# Changes to a minibinder against AP complex subunit sigma

The target is AP complex subunit sigma, from Amniota.

Target sequence: MIKAILIFNNHGKPRLSKFYQPYSEDTQQQIIRETFHLVSKRDENVCNFLEGGLLIGGSDNKLIYRHYATLYFVFCVDSSESELGILDLIQVFVETLDKCFENVCELDLIFHVDKVHNILAEMVMGGMVLETNMNEIVTQIDAQNKLEKSETFIFQSPRQDR

Starting binder: GLEEKFIELIMEIMRKFRGKPSKELYERARRIFKENAGRFGLSERMVDILAIFMVYIIKSLDAEDAEEYIRELAEQFLRKMQQ

Predicted complex (target, then binder):
């Protein structure tokens, strides 16, 4: 089961946090701080559990992550999830974001975090992997965009520019 | 080069107006970009977009965020404009 999904920039600032467990706000903030501390100190090829901090669950929980552009994509999972399976899921997530934002970067998350949450909601529900096929995810996002007014990710025309 | 001078202009606006209300920041930033539009080849539309960018980026920053981080965001913005 996926317990949390976190996105950080290179400076440790969280750009997305999604918790699939009913943690208190204080616990969520501690998890965010500890997670960045651990991933920033590790080799980027090492995917291990949090050690000695406020753990997301028991000692069998893992942090699995990838560093893309200026962003860390971190999945906090329990032992029921395969590490390679989660790494593949992170790859699909990044590729979907790249398709939707045309070379995803931190600014896209700053200005369009709601869109990122919508993409994540197509992939993960209640901590369970829902969809891993990028074409299906993009199809669902495109259908949602046709029902909603879609704007460019960070360069909207100023409506108050009169 | 010219790119670095443009980023320096963004940084100067950040330093001067970081704590100001969004409307004042927008108006002051817009005026500064318009005065420099010839220097950087900015259209009237681009001047408006840049002023909005200043408001959104400054609103996303904490008071303790370093100028180096603000510079990184400005560089990301320039790369996105070139797409």
């Amino acid at each position: 089961m996926i317990k949390a999904i976190l996105i950080f920039n290179n400076h440790g600032k969280p750009r997305l946090s999604k918790f699939y467990q009913p943690y208190s706000e204080d616990t969520q903030q501690q998890i965010i701080r500890e997670t960045f501390h651990l991933v920033s100190k590790r080799d980027e090829n090492v995917c291990n559990f949090l050690e000695g901090g406020l753990l997301i669950g028991g000692s069998d929980n893992k942090l699995i992550y990838r560093h893309y552009a200026t962003l860390y994509f971190v999945f906090c999972v329990d032992s029921s999830e395969s590490e390679l399976g989660i790494l593949d899921l992170i790859q699909v997530f990044v590729e979907t974001l790249d398709k939707c934002f045309e070379n995803v970067c931190e600014l896209d998350l700053i200005f369009h975090v709601d869109k990122v949450h919508n993409i994540l909601a197509e992939m993960v529900m209640g901590g369970m992997v829902l969809e891993t096929n990028m074409n299906e995810i993009v199809t669902q996002i495109d259908a949602q965009n046709k029902l909603e007014k879609s704007e460019t990710f960070i360069f909207q025309s100023p409506r108050q520019d009169r | 080069g010219l790119e670095e001078k443009f980023i320096e202009l963004i940084m100067e606006i950040m330093r001067k107006f970081r704590g100001k209300p969004s409307k004042e920041l927008y108006e002051r930033a817009r005026r500064i970009f318009k005065e420099n539009a010839g220097r950087f080849g900015l259209s009237e539309r681009m001047v408006d977009i840049l002023a909005i960018f200043m408001v959104y980026i400054i609103k996303s920053l904490d008071a303790e965020d370093a100028e180096e981080y603000i510079r990184e965001l400005a560089e990301q913005f320039l790369r996105k404009m070139q797409q």

All structures and binding outcomes described here are computed predictions, and none has been measured.

## Step 1: Phe53Lys

The Phe53Lys mutant is predicted to bind less avidly than the starting design, which remains the template, the best design so far. Phe53, in the binder's third helix, rests against target Leu107, whereas the lysine variant has no reliable pose. In this setting, trading an aromatic ring for a flexible, charged chain probably costs hydrophobic contact.

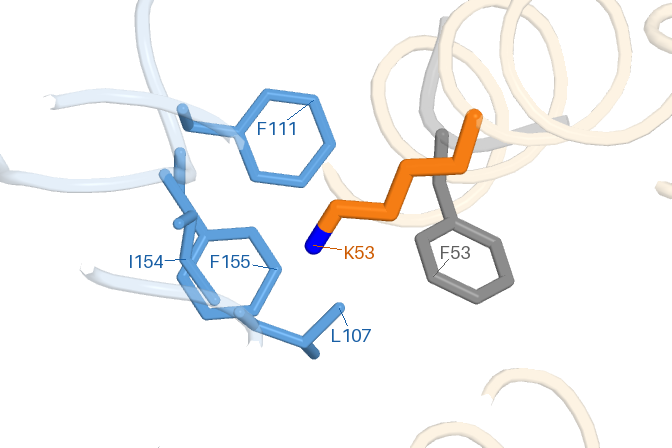
Phe53Lys overlaid on the template's pose, with the old side chain gray, the new one orange, and target Leu107, Phe111, Ile154 and Phe155 blue. Dashes in these pictures mark polar contacts in a single prediction; a bond that most other predictions lack is treated as absent in the text.

## Step 2: Leu73Val

With Leu73Val, the modelled complex seems more loosely bound, and the change is dropped. Leu73, in the binder's fourth helix, lies against target Glu106 and Ile110. Valine is shorter and less suited to helices, so it may lose reach or stability, although the variant's placement is too uncertain to tell.

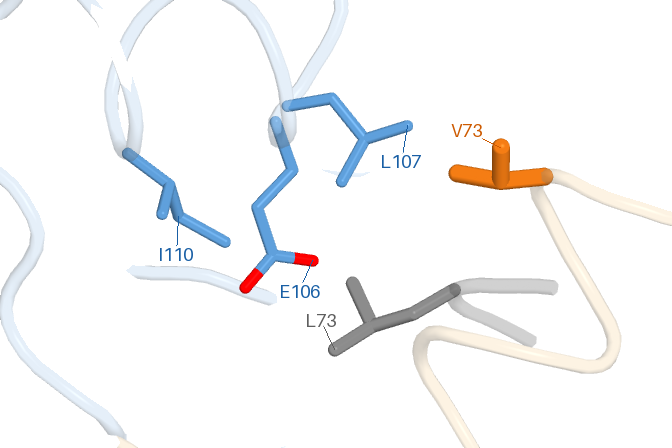
Leu73Val on the template's pose, beside target Glu106, Leu107 and Ile110.

## Step 3: Asp65Gln/Gln76Tyr/Gln83His

Engineered into the template, Asp65Gln/Gln76Tyr/Gln83His is predicted to loosen binding and is not kept. The binder's loop residue Asp65 forms a salt bridge with target Lys13. Its Gln76, in helix 4, touches target Leu107 and hydrogen-bonds to that residue's backbone, while its terminal Gln83 only grazes target Glu102 and Asn103. No dependable pose emerges for the variant. Losing the charge or the hydrogen-bonding amide could matter, but neither effect is isolated.

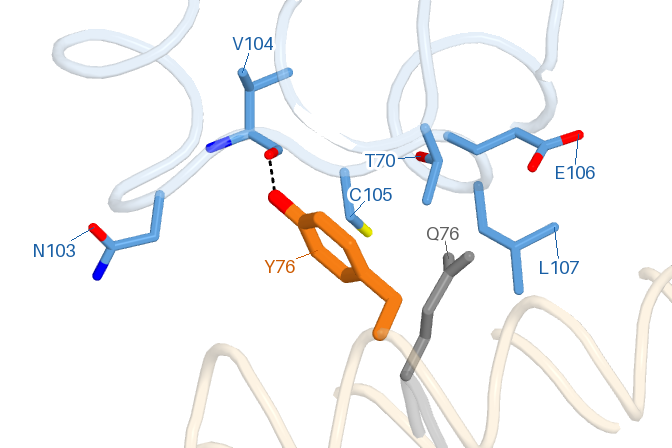
Gln76Tyr with target Thr70 and the stretch from Asn103 to Leu107.

## Step 4: Tyr56Met

For Tyr56Met, the prediction is better binding, and this variant becomes the template. Both side chains reach from helix 3 to target Phe111. The binder shifts, however, so that its Phe53 leaves target Leu107 and its Leu73 leaves target Glu106. Flexible, nonpolar methionine may let the helix settle more comfortably against the target's ring.

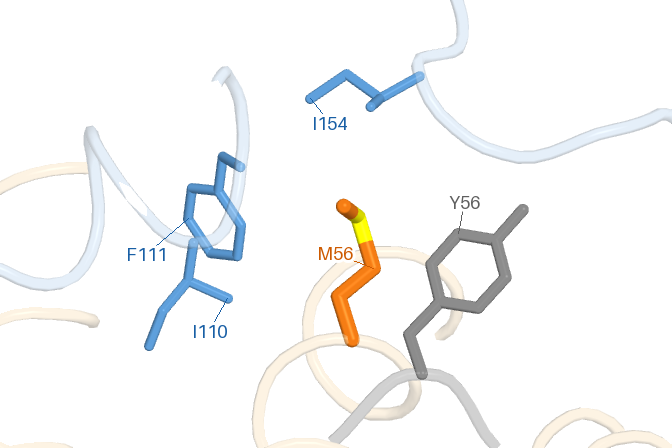
Tyr56Met beside target Ile110, Phe111 and Ile154.

## Step 5: Phe53Lys

As far as predicted binding goes, Phe53Lys is strongly detrimental here, and the template stands. Binder Phe53 now meets target Phe111, and the lysine variant cannot be placed with confidence. This arrangement appears to rely on contact between the two rings.

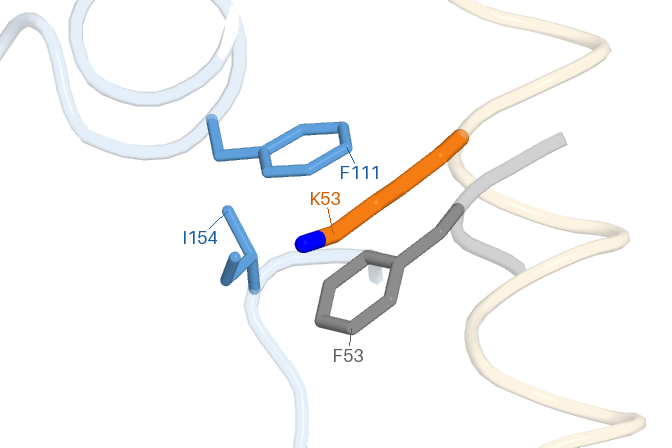
Phe53Lys superimposed on the template's pose, near target Phe111 and Ile154.

## Step 6: Phe6Met

Once Phe6Met is in the sequence, affinity is expected to be far lower, so phenylalanine stays. Neither residue at this helix 1 position touches the target steadily, which leaves the loss unexplained by contacts. The ring may support the binder's own fold.

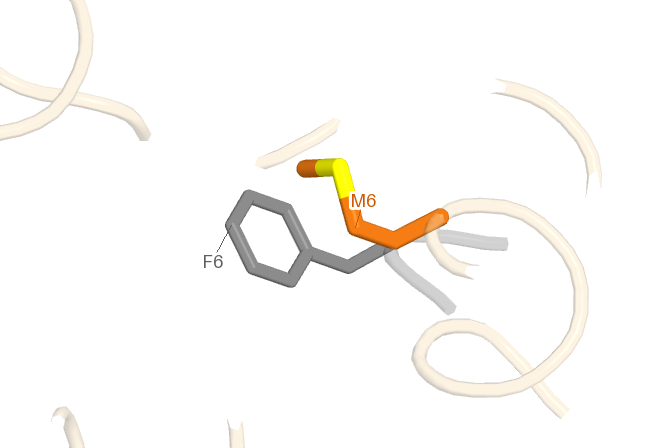
Phe6Met, with no target residue near enough to be drawn.

## Step 7: Ser60Thr/Phe77Leu

The Ser60Thr/Phe77Leu mutant is expected to bind more avidly than the template, and both changes are carried forward. In helix 3, Thr60 keeps serine's contact with target Ile110 and adds a backbone hydrogen bond to target Lys13. In helix 4, Phe77 only brushes target Leu107, whereas Leu77 nestles against both Leu107 and Phe111. Leucine may fit this hydrophobic patch better than a rigid ring, but the gain could come from either change.

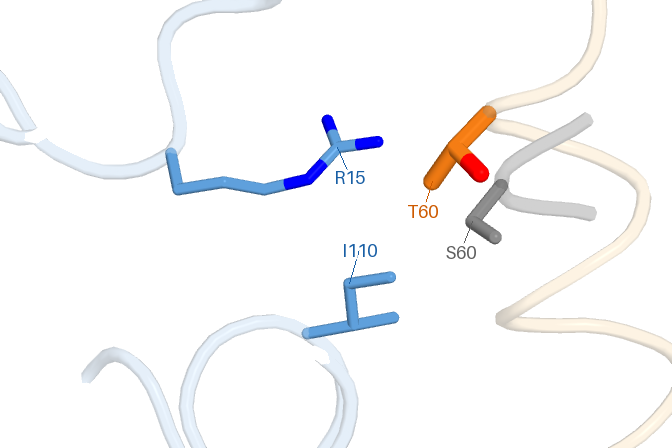
Ser60Thr beside target Arg15 and Ile110.

## Step 8: Phe53Lys

With Phe53Lys, the computed complex seems far more loosely bound, and the change is discarded. Binder Phe53 still leans on target Phe111, and lysine yields no trustworthy pose. The new contacts at binder positions 60 and 77 apparently cannot make up for the ring.

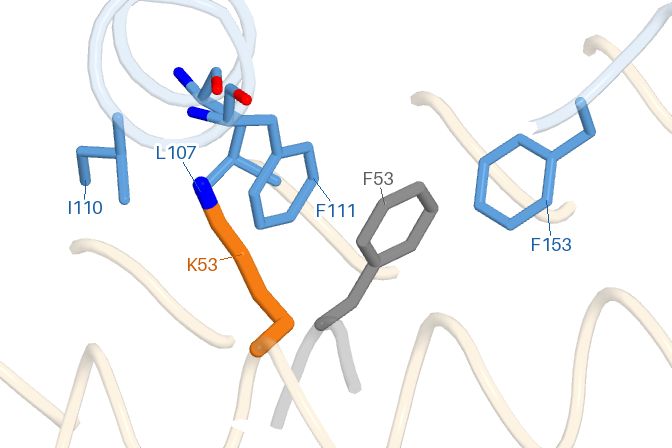
Phe53Lys on the template's pose, among target Leu107, Ile110, Phe111 and Phe153.

## Step 9: Gly38Ala/Phe53Lys

Built into the template, Gly38Ala/Phe53Lys greatly loosens predicted binding, so neither change is kept. Gly38, in binder helix 2, has no lasting target contact, and the variant's position is unresolved. Alanine generally favors helices, but any such benefit seems too small to offset removing the ring that meets target Phe111.

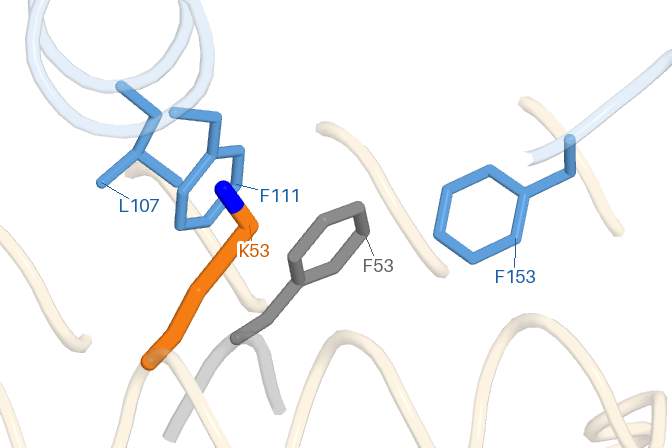
Phe53Lys from the double variant, laid onto the template's pose near target Leu107, Phe111 and Phe153.

## Step 10: Lys23Glu/Phe53Lys/Asp62Glu

For Lys23Glu/Phe53Lys/Asp62Glu, the computed verdict is far worse binding, and the template is unchanged. In the binder's loops, Lys23 makes no steady target contact and Asp62 pairs with target Lys13. The variant has no reliable pose. Loss of the ring against target Phe111 is a likely cause, since Phe53Lys alone does similar harm in this template.

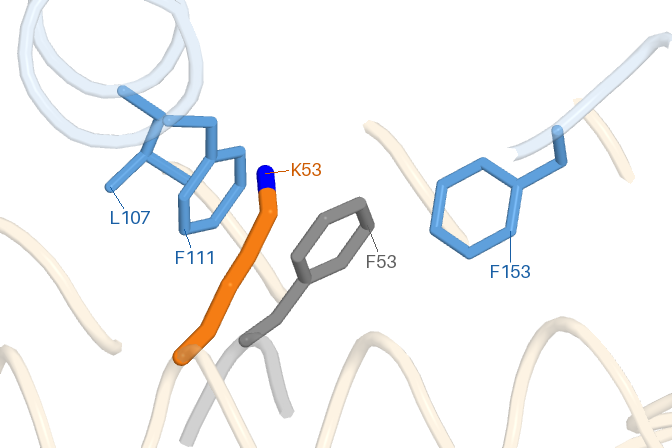
Phe53Lys from the triple variant, laid onto the template's pose near target Leu107, Phe111 and Phe153.

## Step 11: Asp65Asn/Leu77Tyr/Lys80Glu

For modelled binding, Asp65Asn/Leu77Tyr/Lys80Glu is highly detrimental and is set aside. In the template, Asp65 pairs with target Lys13, and Leu77 sits against target Leu107 and Phe111. Binder Lys80, in helix 4, forms a salt bridge with target Asp108 and hydrogen-bonds to the backbone of Phe101 and Glu102. The variant cannot be confidently positioned. A lost ion pair, a crowded hydrophobic patch and repulsion from Asp108 are all plausible contributors.

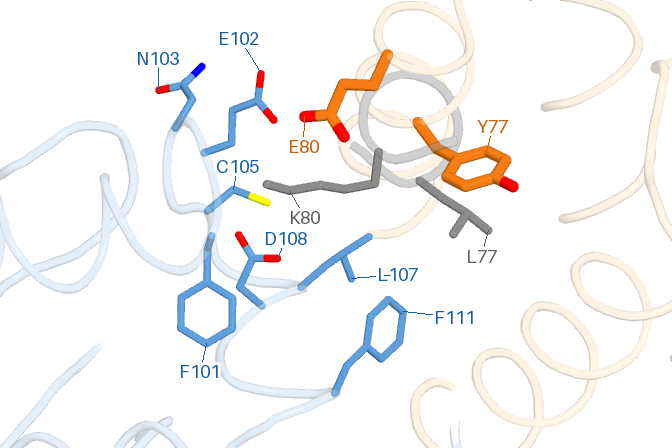
Lys80Glu and Leu77Tyr on the template's pose, with target residues including Phe101, Glu102, Leu107, Asp108 and Phe111.

## Step 12: Asp62Glu

Once Asp62Glu is in place, predicted affinity is higher, and the variant becomes the template. The longer loop residue keeps its negative charge, yet the salt bridge with target Lys13 fades to a glancing contact. The pose also shifts, and binder Thr60 leaves target Ile110. These losses do not explain the improvement.

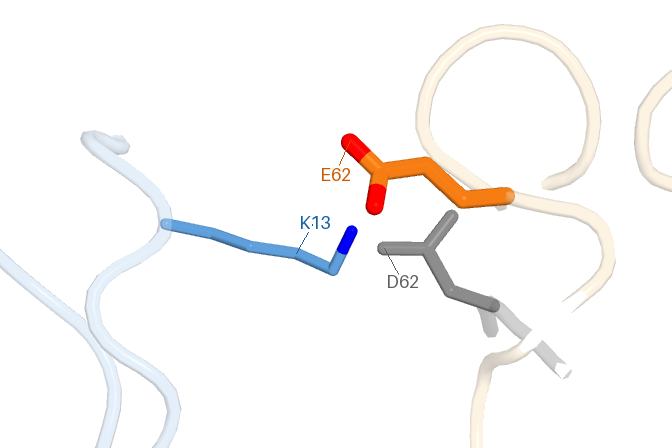
Asp62Glu beside target Lys13.

## Step 13: Ala29Val

The Ala29Val mutant is predicted to bind less avidly than the template and is not retained. Neither side chain at this helix 2 position engages the target consistently, but binder Thr60 loses a contact that it makes with target Arg15 in the template. Bulkier, branched valine may disturb the helix bundle and affect the interface indirectly.

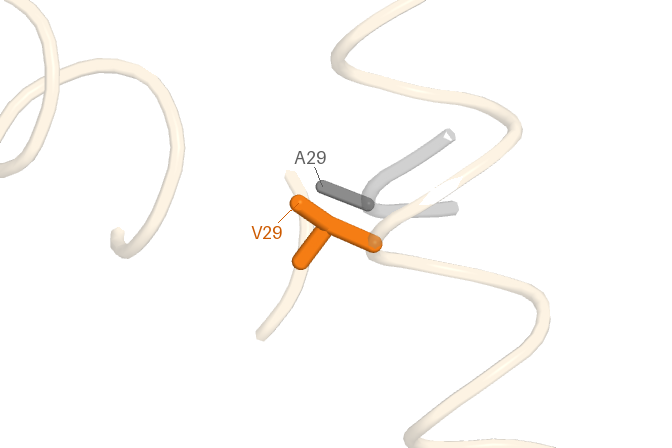
Ala29Val, with no target residue close enough to appear.

## Step 14: Arg28Gln/Phe53Lys/Val55Lys

With Arg28Gln/Phe53Lys/Val55Lys, the modelled complex seems more tightly bound, and all three changes enter the template. Lys53 lies against target Phe111 as phenylalanine does, presumably through its hydrocarbon stem. Binder positions 28, in helix 2, and 55, in helix 3, have no steady target contact before or after.

Elsewhere, binder Leu2 and Met46 gain contacts with target Phe155 and Phe153, respectively. Binder Thr60 returns to target Ile110, giving up Arg15 and its hydrogen bond to Lys13. Because Phe53Lys loses in every earlier setting, the accompanying changes, or the previously adopted Glu62, may allow an arrangement that accommodates lysine. No single change can be credited.

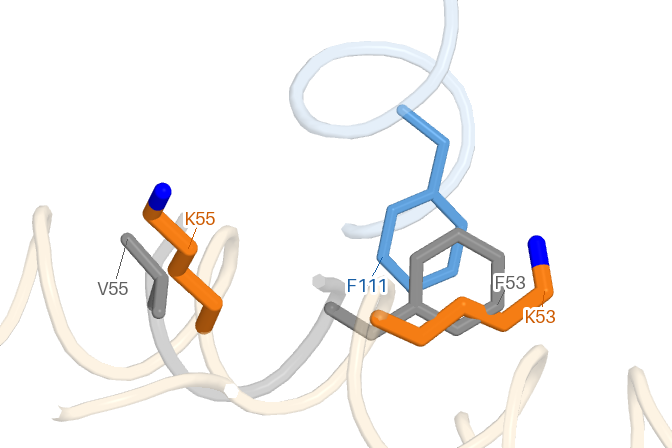
Phe53Lys and Val55Lys with target Phe111.

## Step 15: Lys5Gln/Ile10Phe/Asp65Glu

Introduced into the template, Lys5Gln/Ile10Phe/Asp65Glu is expected to loosen binding sharply and is dropped. Lys5 and Ile10, in binder helix 1, lack stable target contacts, while Asp65 pairs with target Lys13. No convincing pose is found for the variant. The larger ring might strain the bundle, or the longer acid might unsettle its loop.

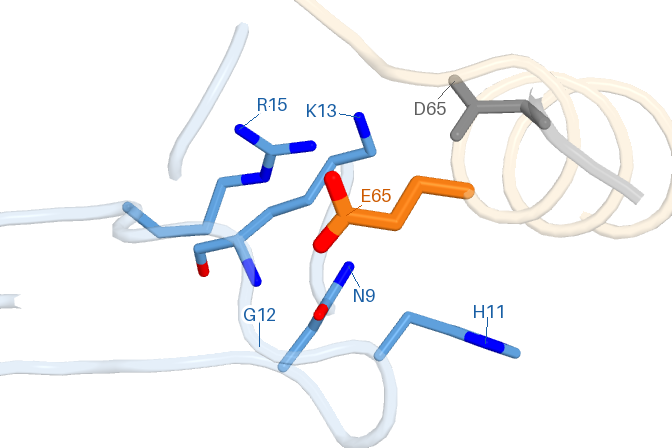
Asp65Glu on the template's pose, near target Asn9, His11, Gly12, Lys13 and Arg15.

## Step 16: Asp65Glu/Ala66Ser

For Asp65Glu/Ala66Ser, the prediction is worse binding, so the template holds. Binder Glu65 preserves the salt bridge with target Lys13, and its loop neighbor makes no steady target contact as either alanine or serine. Binder Lys80 even gains a hydrogen bond to the backbone of target Asn103. The contacts therefore do not account for the decline.

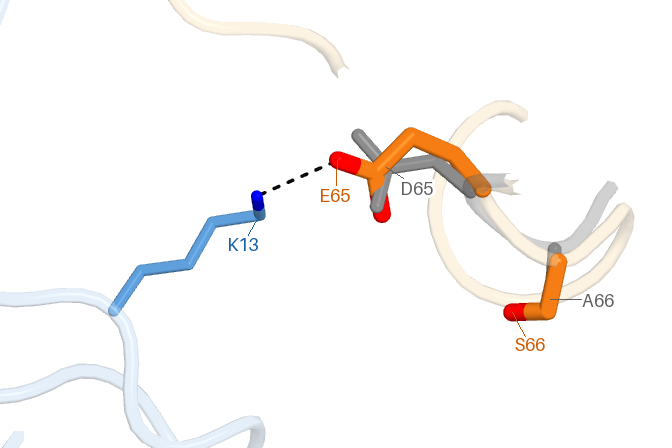
Asp65Glu and Ala66Ser beside target Lys13.

## Step 17: Phe6Met/Asp65Glu

Once Phe6Met/Asp65Glu is in the sequence, computed affinity is far lower, and the pair is rejected. In this template, binder Phe6 rests against target Phe153 and Phe155, and binder Asp65 pairs with target Lys13. The variant has no dependable placement. Methionine may weaken the aromatic cluster or, as suggested in step 6, the binder's fold, although Glu65 may also contribute.

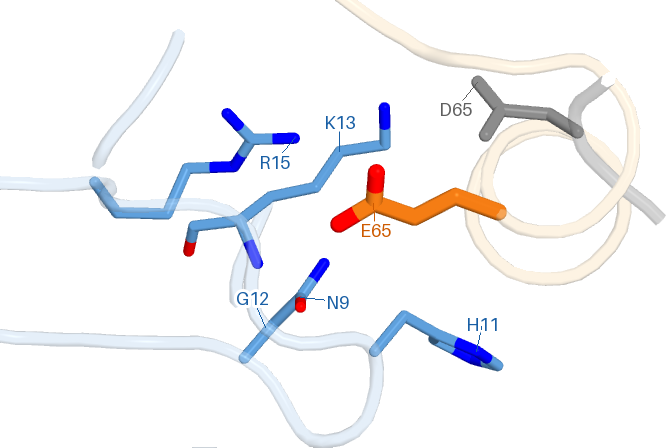
Asp65Glu overlaid on the template's pose, with target Asn9, His11, Gly12, Lys13 and Arg15.

## The resulting design

The best design is the template from step 14, which is predicted to bind far better than the start. It carries Arg28Gln/Phe53Lys/Val55Lys/Tyr56Met/Ser60Thr/Asp62Glu/Phe77Leu.

Final binder: GLEEKFIELIMEIMRKFRGKPSKELYEQARRIFKENAGRFGLSERMVDILAIKMKMIIKTLEAEDAEEYIRELAEQLLRKMQQ

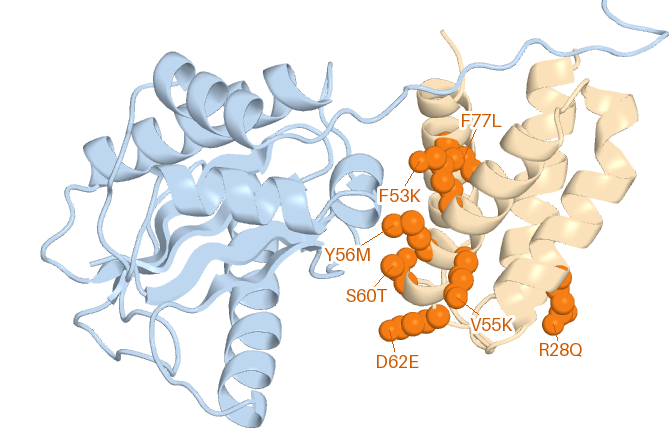
The final complex, with the target pale blue, the binder pale orange and side chains that differ from the start as orange spheres.

## What this target wants from a binder

The predictions favor largely nonpolar cover for target Leu107, Ile110 and Phe111, supplied by binder Met56, Ile57, Thr60, Leu73 and Leu77. A second hydrophobic patch, target Phe153 and Phe155, takes aromatic and aliphatic partners, including binder Leu2, Phe6, Phe40 and Met46.

Around these patches, the favored design matches charges: binder Glu62 and Asp65 both form salt bridges with target Lys13 in the final complex, as Lys80 does with target Asp108 and Arg45 with target Glu151. Binder Tyr69, which is never varied, hydrogen-bonds to target Asn9, Arg15 and Glu106, and binder Gln76 to the backbone of target Leu107.

The predictions disfavor valine at binder positions 29 and 73 and methionine at 6. Every variant that replaces Asp65, Gln76 or Lys80 also loses, though always with other changes present. Position 53 depends on context: phenylalanine is favored in the earlier templates, and lysine succeeds only alongside Gln28, Lys55 and Glu62.